# Mutating a minibinder against a Sphaerimonospora single-stranded DNA-binding protein

The target is a single-stranded DNA-binding protein from Sphaerimonospora, or possibly one domain of it.

Target sequence: MHRNEVVLVGRLSMEPVHRDLPSGNVLTQWRLAVRRPAGHPGCQRSDAVECATFDDSVRDMLDGWRLDDVVEVEGALRRRWWRGGNRYEVEVSTARRVEEE

Starting binder: GNGDKVYTYGDKLTIVVKEDGTVTVYLKLEDEGEIEKASQEFPPSELDRIILEAEVELEEARNEEEEKVFSKLLQLLLRLQ

Modelled complex:
Amino acid sequence: MHRNEVVLVGRLSMEPVHRDLPSGNVLTQWRLAVRRPAGHPGCQRSDAVECATFDDSVRDMLDGWRLDDVVEVEGALRRRWWRGGNRYEVEVSTARRVEEE
Amino acid sequence: GNGDKVYTYGDKLTIVVKEDGTVTVYLKLEDEGEIEKASQEFPPSELDRIILEAEVELEEARNEEEEKVFSKLLQLLLRLQ
């Protein structure tokens, strides 16, 4: 019924950072620069997209990523509602490095 | 009567748990001199995820009030597991 699916290919603009939580779970966060679909030739703009995971297996998929690598992530858009403002991030379920042509 | 369970921490936090396991959380926090209120309803299937989010907010707490509120939120959510 409801659908929340995000697939992005973009440039790694912040390498994954790991943070231990009190429970022993690990939060991993990174950022992609994703070009906007141009309405006209030559119109190029990028969005900074925050990505996160609590899943160890997804974290392992990020191994070896370096700044400016082109990567693909798949997941769901999540809003962190506890505080005001727009704190949105993609909760990633699948990640891989993409070879540029 | 009603089977709802209600947990509170001052006027800062209220958690309502329905018989079907649905949880509603109400928060009242101060942000830059303004009182900020937030509420959201969660199905029981999201409880583990919400617990993780509460842990993140506790780690990112900006002041003693937030530490207390999110610590209490985490405490109460863990009792629901």
């Amino acid at each position: 019924m409801h659908r929340n699916e995000v697939v992005l290919v973009g440039r790694l603009s912040m390498e994954p950072v790991h943070r231990d939580l009190p429970s022993g779970n690990v939060l991993t966060q990174w950022r992609l620069a994703v070009r906007r679909p141009a309405g006209h030739p030559g119109c190029q703009r990028s969005d900074a997209v925050e990505c996160a995971t609590f899943d160890d297996s997804v974290r392992d998929m990020l191994d070896g990523w370096r700044l400016d690598d082109v990567v693909e992530v798949e997941g769901a858009l999540r809003r962190r509602w506890w505080r005001g403002g727009n704190r949105y991030e993609v909760e990633v379920s699948t990640a891989r490095r993409v070879e540029e042509e | 009567g009603n089977g709802d369970k209600v947990y509170t921490y001052g006027d800062k936090l209220t958690i309502v748990v329905k018989e079907d396991g649905t949880v509603t959380v109400y928060l009242k926090l101060e942000d830059e001199g303004e009182i900020e209120k937030a509420s959201q309803e969660f199905p029981p299937s999201e409880l583990d995820r919400i617990i993780l989010e509460a842990e993140v907010e506790l780690e990112e707490a900006r002041n003693e009030e937030e530490e207390k509120v999110f610590s209490k939120l985490l405490q109460l959510l863990l009792r629901l597991q």

Every structure and binding effect here is computed rather than measured, so treat each as a plausible guess.

## Variant 1: E36Q and F70V

Together, binder mutations E36Q in strand 4 and F70V in helix 2 are predicted to be tolerated. Glu36 hydrogen-bonds to the backbone of target Gly84, whereas Gln36 only grazes target Arg83. The smaller Val70 still reaches target Trp82, though other contacts with that ring disappear. The starting binder remains the working design.

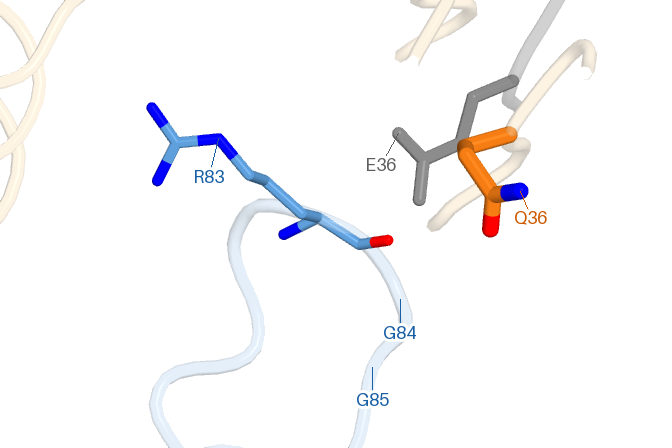
E36Q beside target Arg83, Gly84 and Gly85, with the old side chain gray, the new one orange and target residues blue. Throughout, dashed lines are the polar contacts of just the one model drawn; the text goes by what most predictions agree on, which may be fewer bonds.

## Variant 2: V25I

Predicted binding is essentially unchanged by V25I in strand 3. Val25 rests against target Trp81 and Trp82, and isoleucine preserves its branched, nonpolar character. The variant's placement is uncertain, so its contacts cannot be read, and it is not kept.

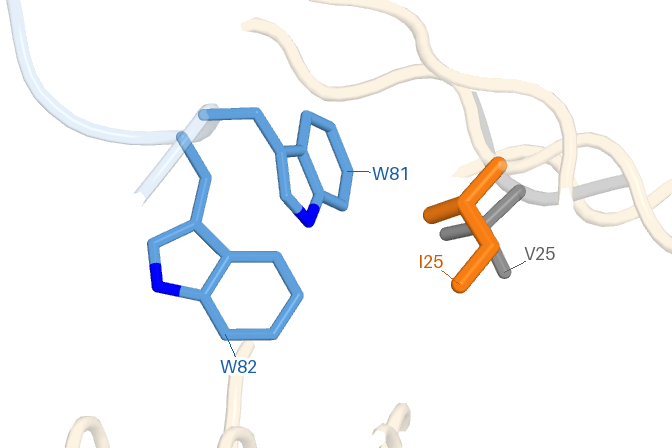
V25I near target Trp81 and Trp82.

## Variant 3: V25E

At the same position, V25E ranks worse and is dropped. No reliable bound arrangement emerges, but a charged carboxylate plausibly suits the target's tryptophan rings less well than valine or isoleucine does.

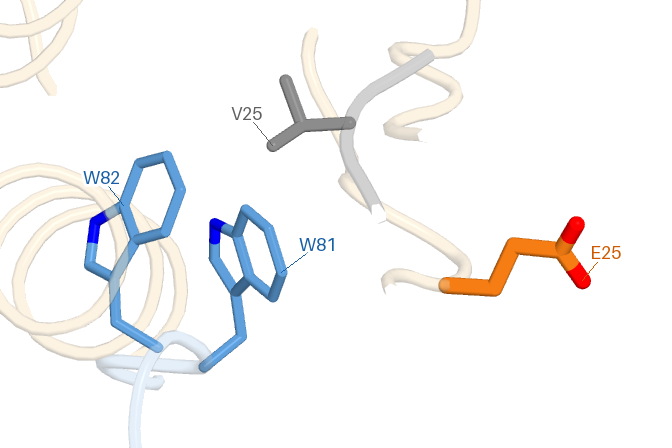
V25E overlaid on the earlier design's pose, with target Trp81 and Trp82.

## Variant 4: V56M

V56M in helix 1 ranks about level with the working design. Val56 sits against a hydrophobic patch of target Leu21, Leu27 and Phe54. Methionine is also nonpolar, which may be enough, although its placement is unresolved. Valine stays.

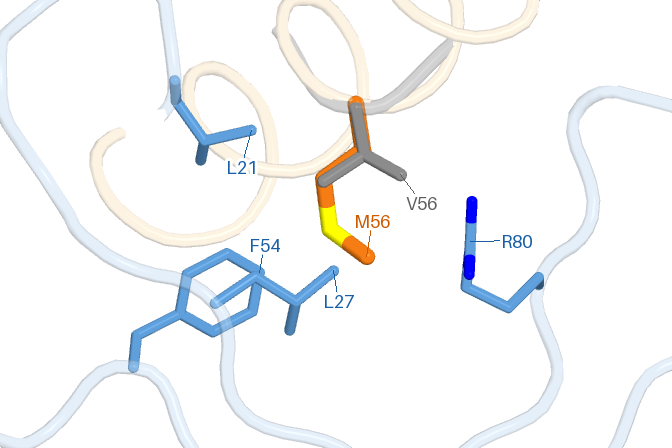
V56M overlaid on the earlier design's pose, with target Leu21, Leu27, Phe54 and Arg80.

## Variant 5: E57Y

E57Y in helix 1 is predicted to be advantageous. Glu57 forms salt bridges with target Arg80 and Arg83 and touches Trp82. Tyr57 instead lies against target Arg80, Trp81 and Trp82 and hydrogen-bonds to the Trp81 backbone. A ring with a polar tip seems well matched to these flat side chains. Binder Asp31 also picks up a salt bridge to target Arg83. E57Y joins the working design.

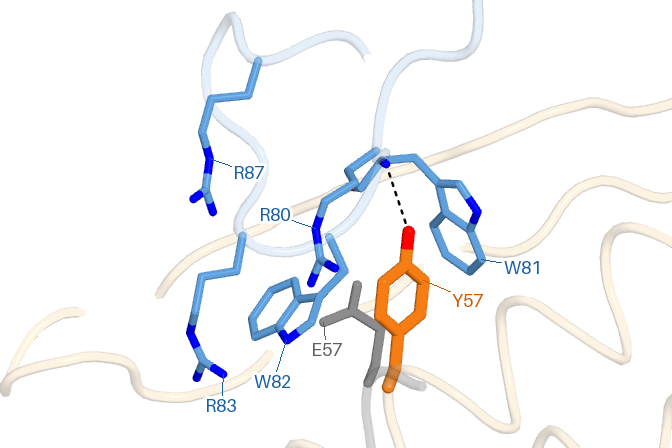
E57Y among target Arg80, Trp81, Trp82 and Arg83.

## Variant 6: E36L and E60Y

Combining E36L in strand 4 with E60Y in helix 1 sharply reduces predicted binding. In the working design, Glu36 touches target Trp82, and Glu60 pairs with target Arg19 and Arg80. Both charges go at once, and the variant cannot be placed reliably, so neither mutation can be singled out. Both are discarded.

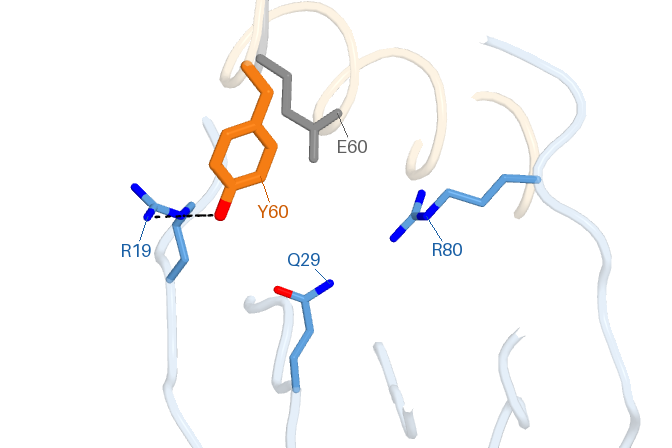
E60Y near target Arg19, Gln29 and Arg80.

## Variant 7: E55I

E55I in helix 1 ranks far worse. Glu55 touches target Leu21 and hydrogen-bonds to the side chain and backbone of target Ser23. An isoleucine side chain cannot make those bonds, a likely reason for the drop, though the new geometry is uncertain. Glu55 stays.

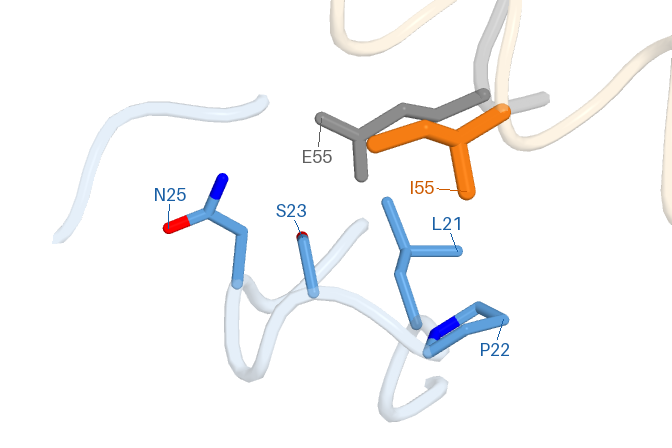
E55I beside target Leu21, Pro22, Ser23 and Asn25.

## Variant 8: Y57L

Y57L is predicted to be damaging. Leucine still meets target Trp81 and Trp82 but loses the backbone hydrogen bond and the contact with target Arg80. Binder Asp31 also loses its salt bridge. Hydrophobic contact alone appears not to replace tyrosine, which is retained.

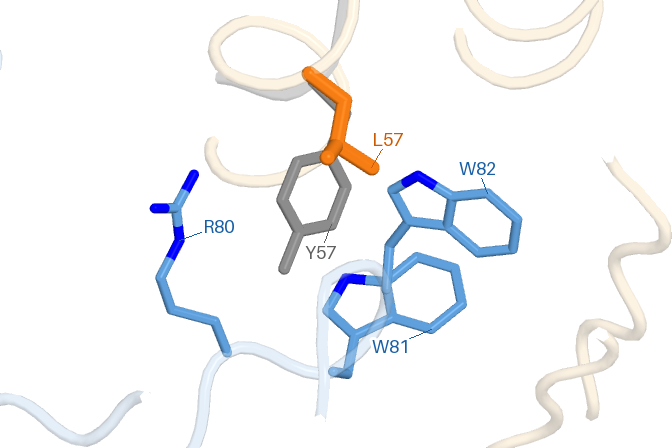
Y57L with target Arg80, Trp81 and Trp82.

## Variant 9: L52S and R62F

With L52S in helix 1 and R62F in the following loop, predicted binding is reduced. Leu52 spans target Asn25 and Phe54, while the shorter serine reaches only Phe54. Phe62 keeps Arg62's contact with target Arg83 without the like charge. Lost packing at 52 could be the cost, but the effects are not separated. Neither mutation is kept.

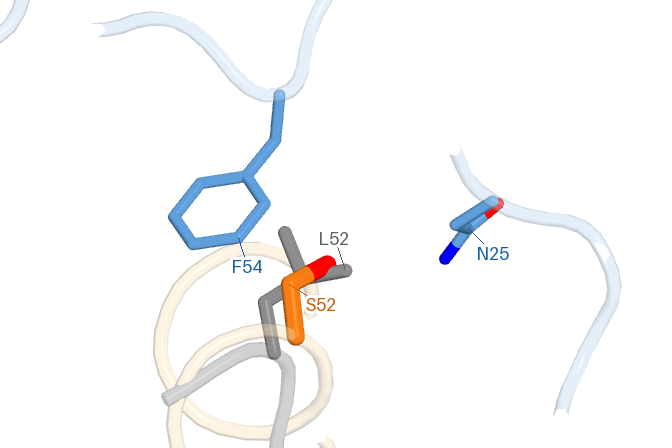
L52S beside target Asn25 and Phe54.

## Variant 10: V56E

V56E ranks worse and is set aside. Glutamate gains salt bridges to target Arg19 and Arg80 and still touches Leu27, but gives up Leu21 and Phe54. The new charge pairs apparently do not repay the lost hydrophobic contact.

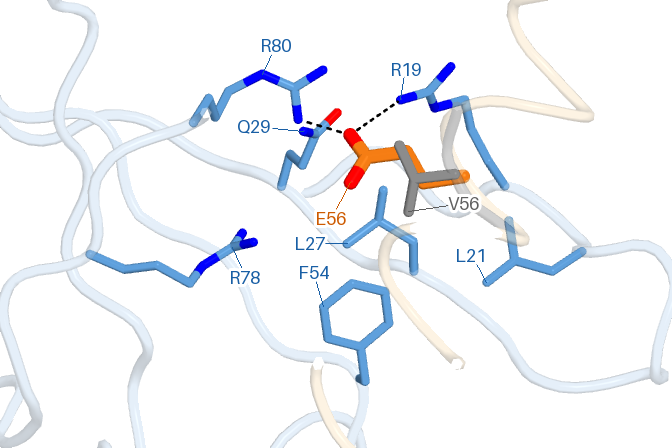
V56E among target Arg19, Leu21, Leu27, Phe54 and Arg80.

## Variant 11: V25I and E67R

Pairing V25I with E67R in helix 2 improves predicted binding. Ile25 touches target Trp81 just as valine does, and neither residue at 67 makes a lasting target contact. Binder Glu36 gains a salt bridge to target Arg83. V25I alone is neutral in the starting binder, which hints at a role for the charge reversal, but the background differs and the contacts give no clear cause. Both mutations are carried forward.

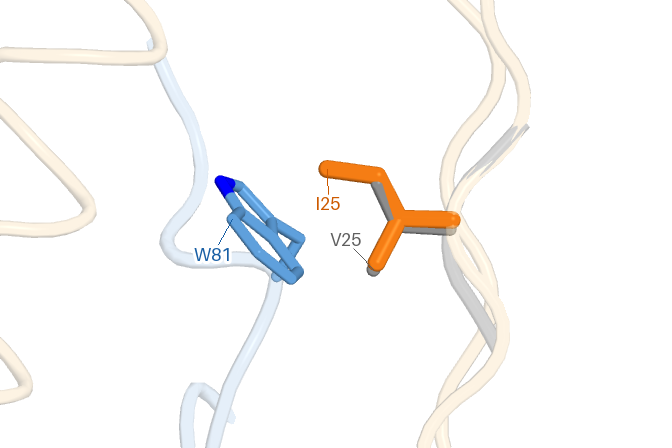
V25I next to target Trp81.

## Variant 12: E59I

E59I in helix 1 ranks better and enters the working design. Glu59's salt bridge with target Arg19 gives way to isoleucine nestling against target Arg19, Leu21 and Pro22. This probably extends the nonpolar surface around binder Val56, one helical turn away.

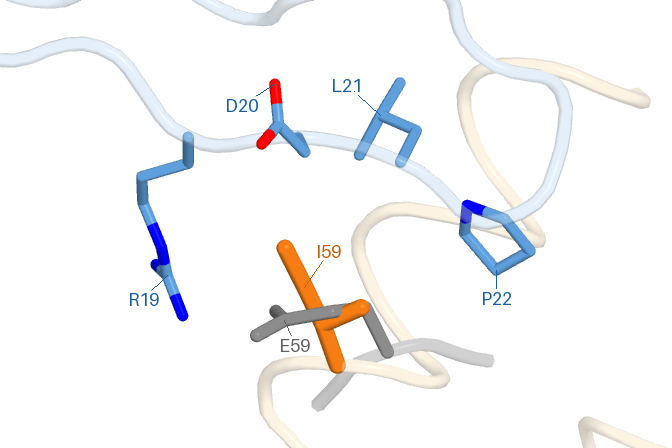
E59I beside target Arg19, Asp20, Leu21 and Pro22.

## Variant 13: L27V and Q40E

L27V in strand 3 and Q40E in strand 4 are jointly predicted to be advantageous. Leu27 touches target Trp81 and Trp82, whereas Val27 touches only Trp82. Glu40 keeps glutamine's contact with target Trp81, and binder Ala38 now meets that ring too. The sheet may fit the tryptophans more comfortably, though neither mutation can take sole credit. Both are adopted.

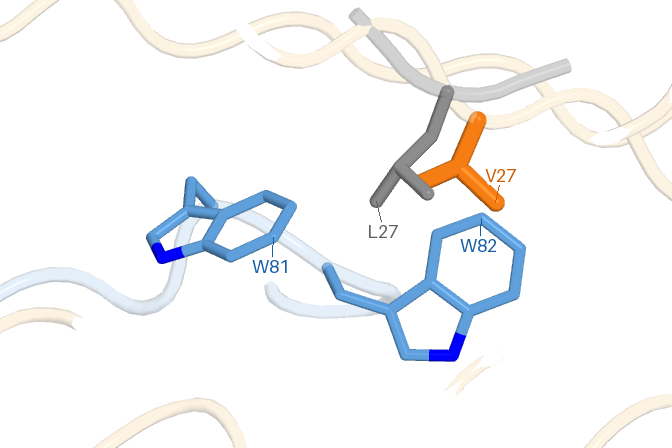
L27V with target Trp81 and Trp82.

## Variant 14: V56N

V56N reduces predicted binding. Asparagine hydrogen-bonds to target Arg19 and retains Leu27, but loses Leu21 and Phe54, as glutamate does. Given that methionine is tolerated, this position seems to prefer nonpolar side chains. The working design keeps valine.

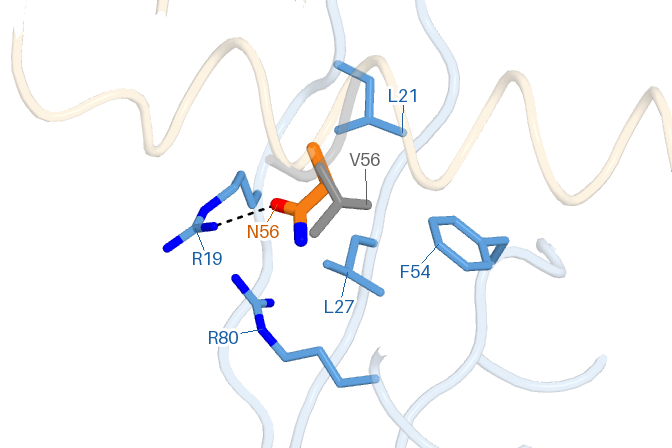
V56N among target Arg19, Leu21, Leu27, Phe54 and Arg80.

## Variant 15: R62E and E66P

The combination of R62E in the loop and E66P in helix 2 is predicted to be severely damaging. Arg62 lies against target Arg83, while Glu66 forms a salt bridge with that arginine and a hydrogen bond with target Trp82. Proline can make neither and may distort the helix. Without a trustworthy structure or separate tests, that explanation remains tentative. Both mutations are dropped.

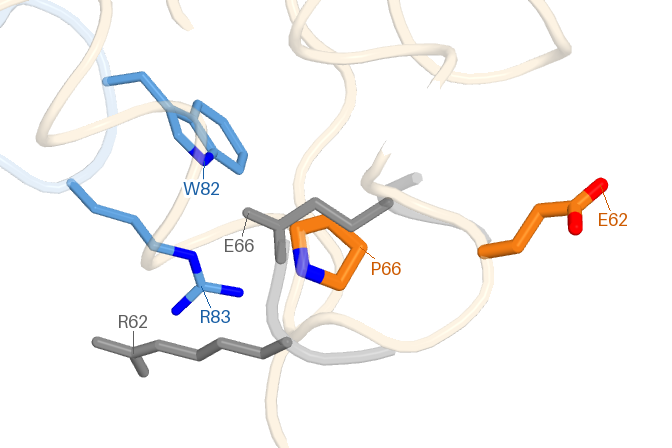
R62E and E66P overlaid on the earlier design's pose, with target Trp82 and Arg83.

## Variant 16: E60M

E60M leaves predicted binding about the same. Glu60's salt bridges to target Arg19 and Arg80 vanish, and methionine only brushes target Leu27, Gln29 and Arg80. Those bridges therefore look dispensable, and their loss alone is unlikely to explain variant 6. The mutation is not adopted.

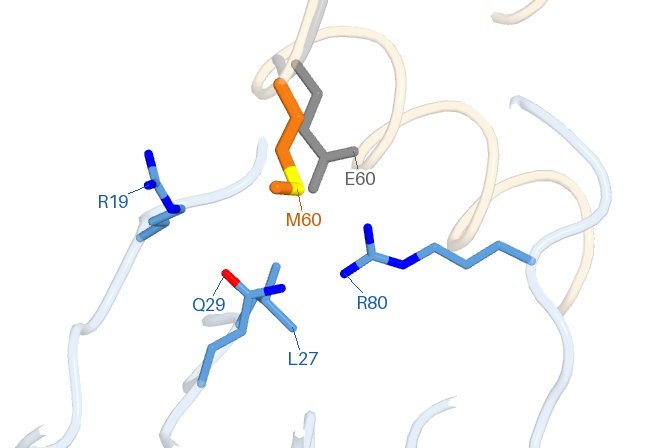
E60M near target Arg19, Leu27, Gln29 and Arg80.

## The final design

The best design is variant 13, which carries V25I, L27V, Q40E, E57Y, E59I and E67R. It ranks far better than the start, and its interface is predicted with confidence.

Final sequence: GNGDKVYTYGDKLTIVVKEDGTVTIYVKLEDEGEIEKASEEFPPSELDRIILEAEVYLIEARNEEERKVFSKLLQLLLRLQ

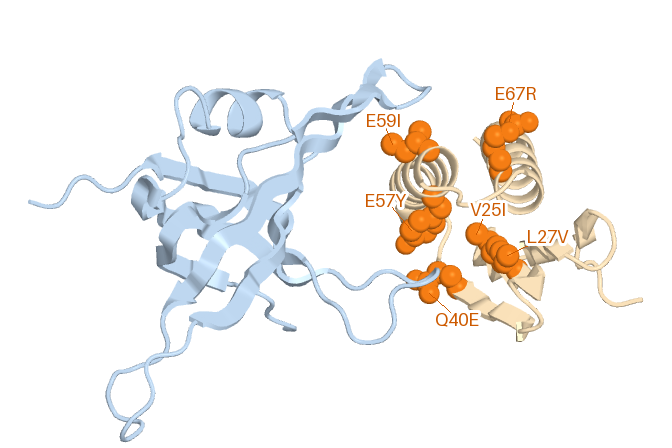
The final complex, with the target pale blue, the binder pale orange and side chains that differ from the start as orange spheres.

## What this target wants from a binder

The predictions favor covering target Trp81 and Trp82 with largely nonpolar side chains, here binder Ile25, Val27, Leu29, Ala38 and Phe70. At binder position 57 they prefer tyrosine, which offers both a ring and a hydrogen bond, over glutamate or leucine.

Around target Leu21, Leu27 and Phe54, they favor a nonpolar helix face with binder Val56, Ile59 and possibly Leu52. Beside it, binder position 55 appears to need a hydrogen-bonding side chain such as glutamate for target Ser23.

Salt bridges are a less dependable guide. Binder Asp31 and Glu66 pair with target Arg83 in the final model, yet replacing the glutamates at 57 and 59 improves predicted binding, and methionine at 60 is tolerated.

On the binder, the predictions argue against glutamate at 25, polar residues at 56 and isoleucine at 55. They also disfavor E36L with E60Y, L52S with R62F, and R62E with E66P, although these are judged only as pairs.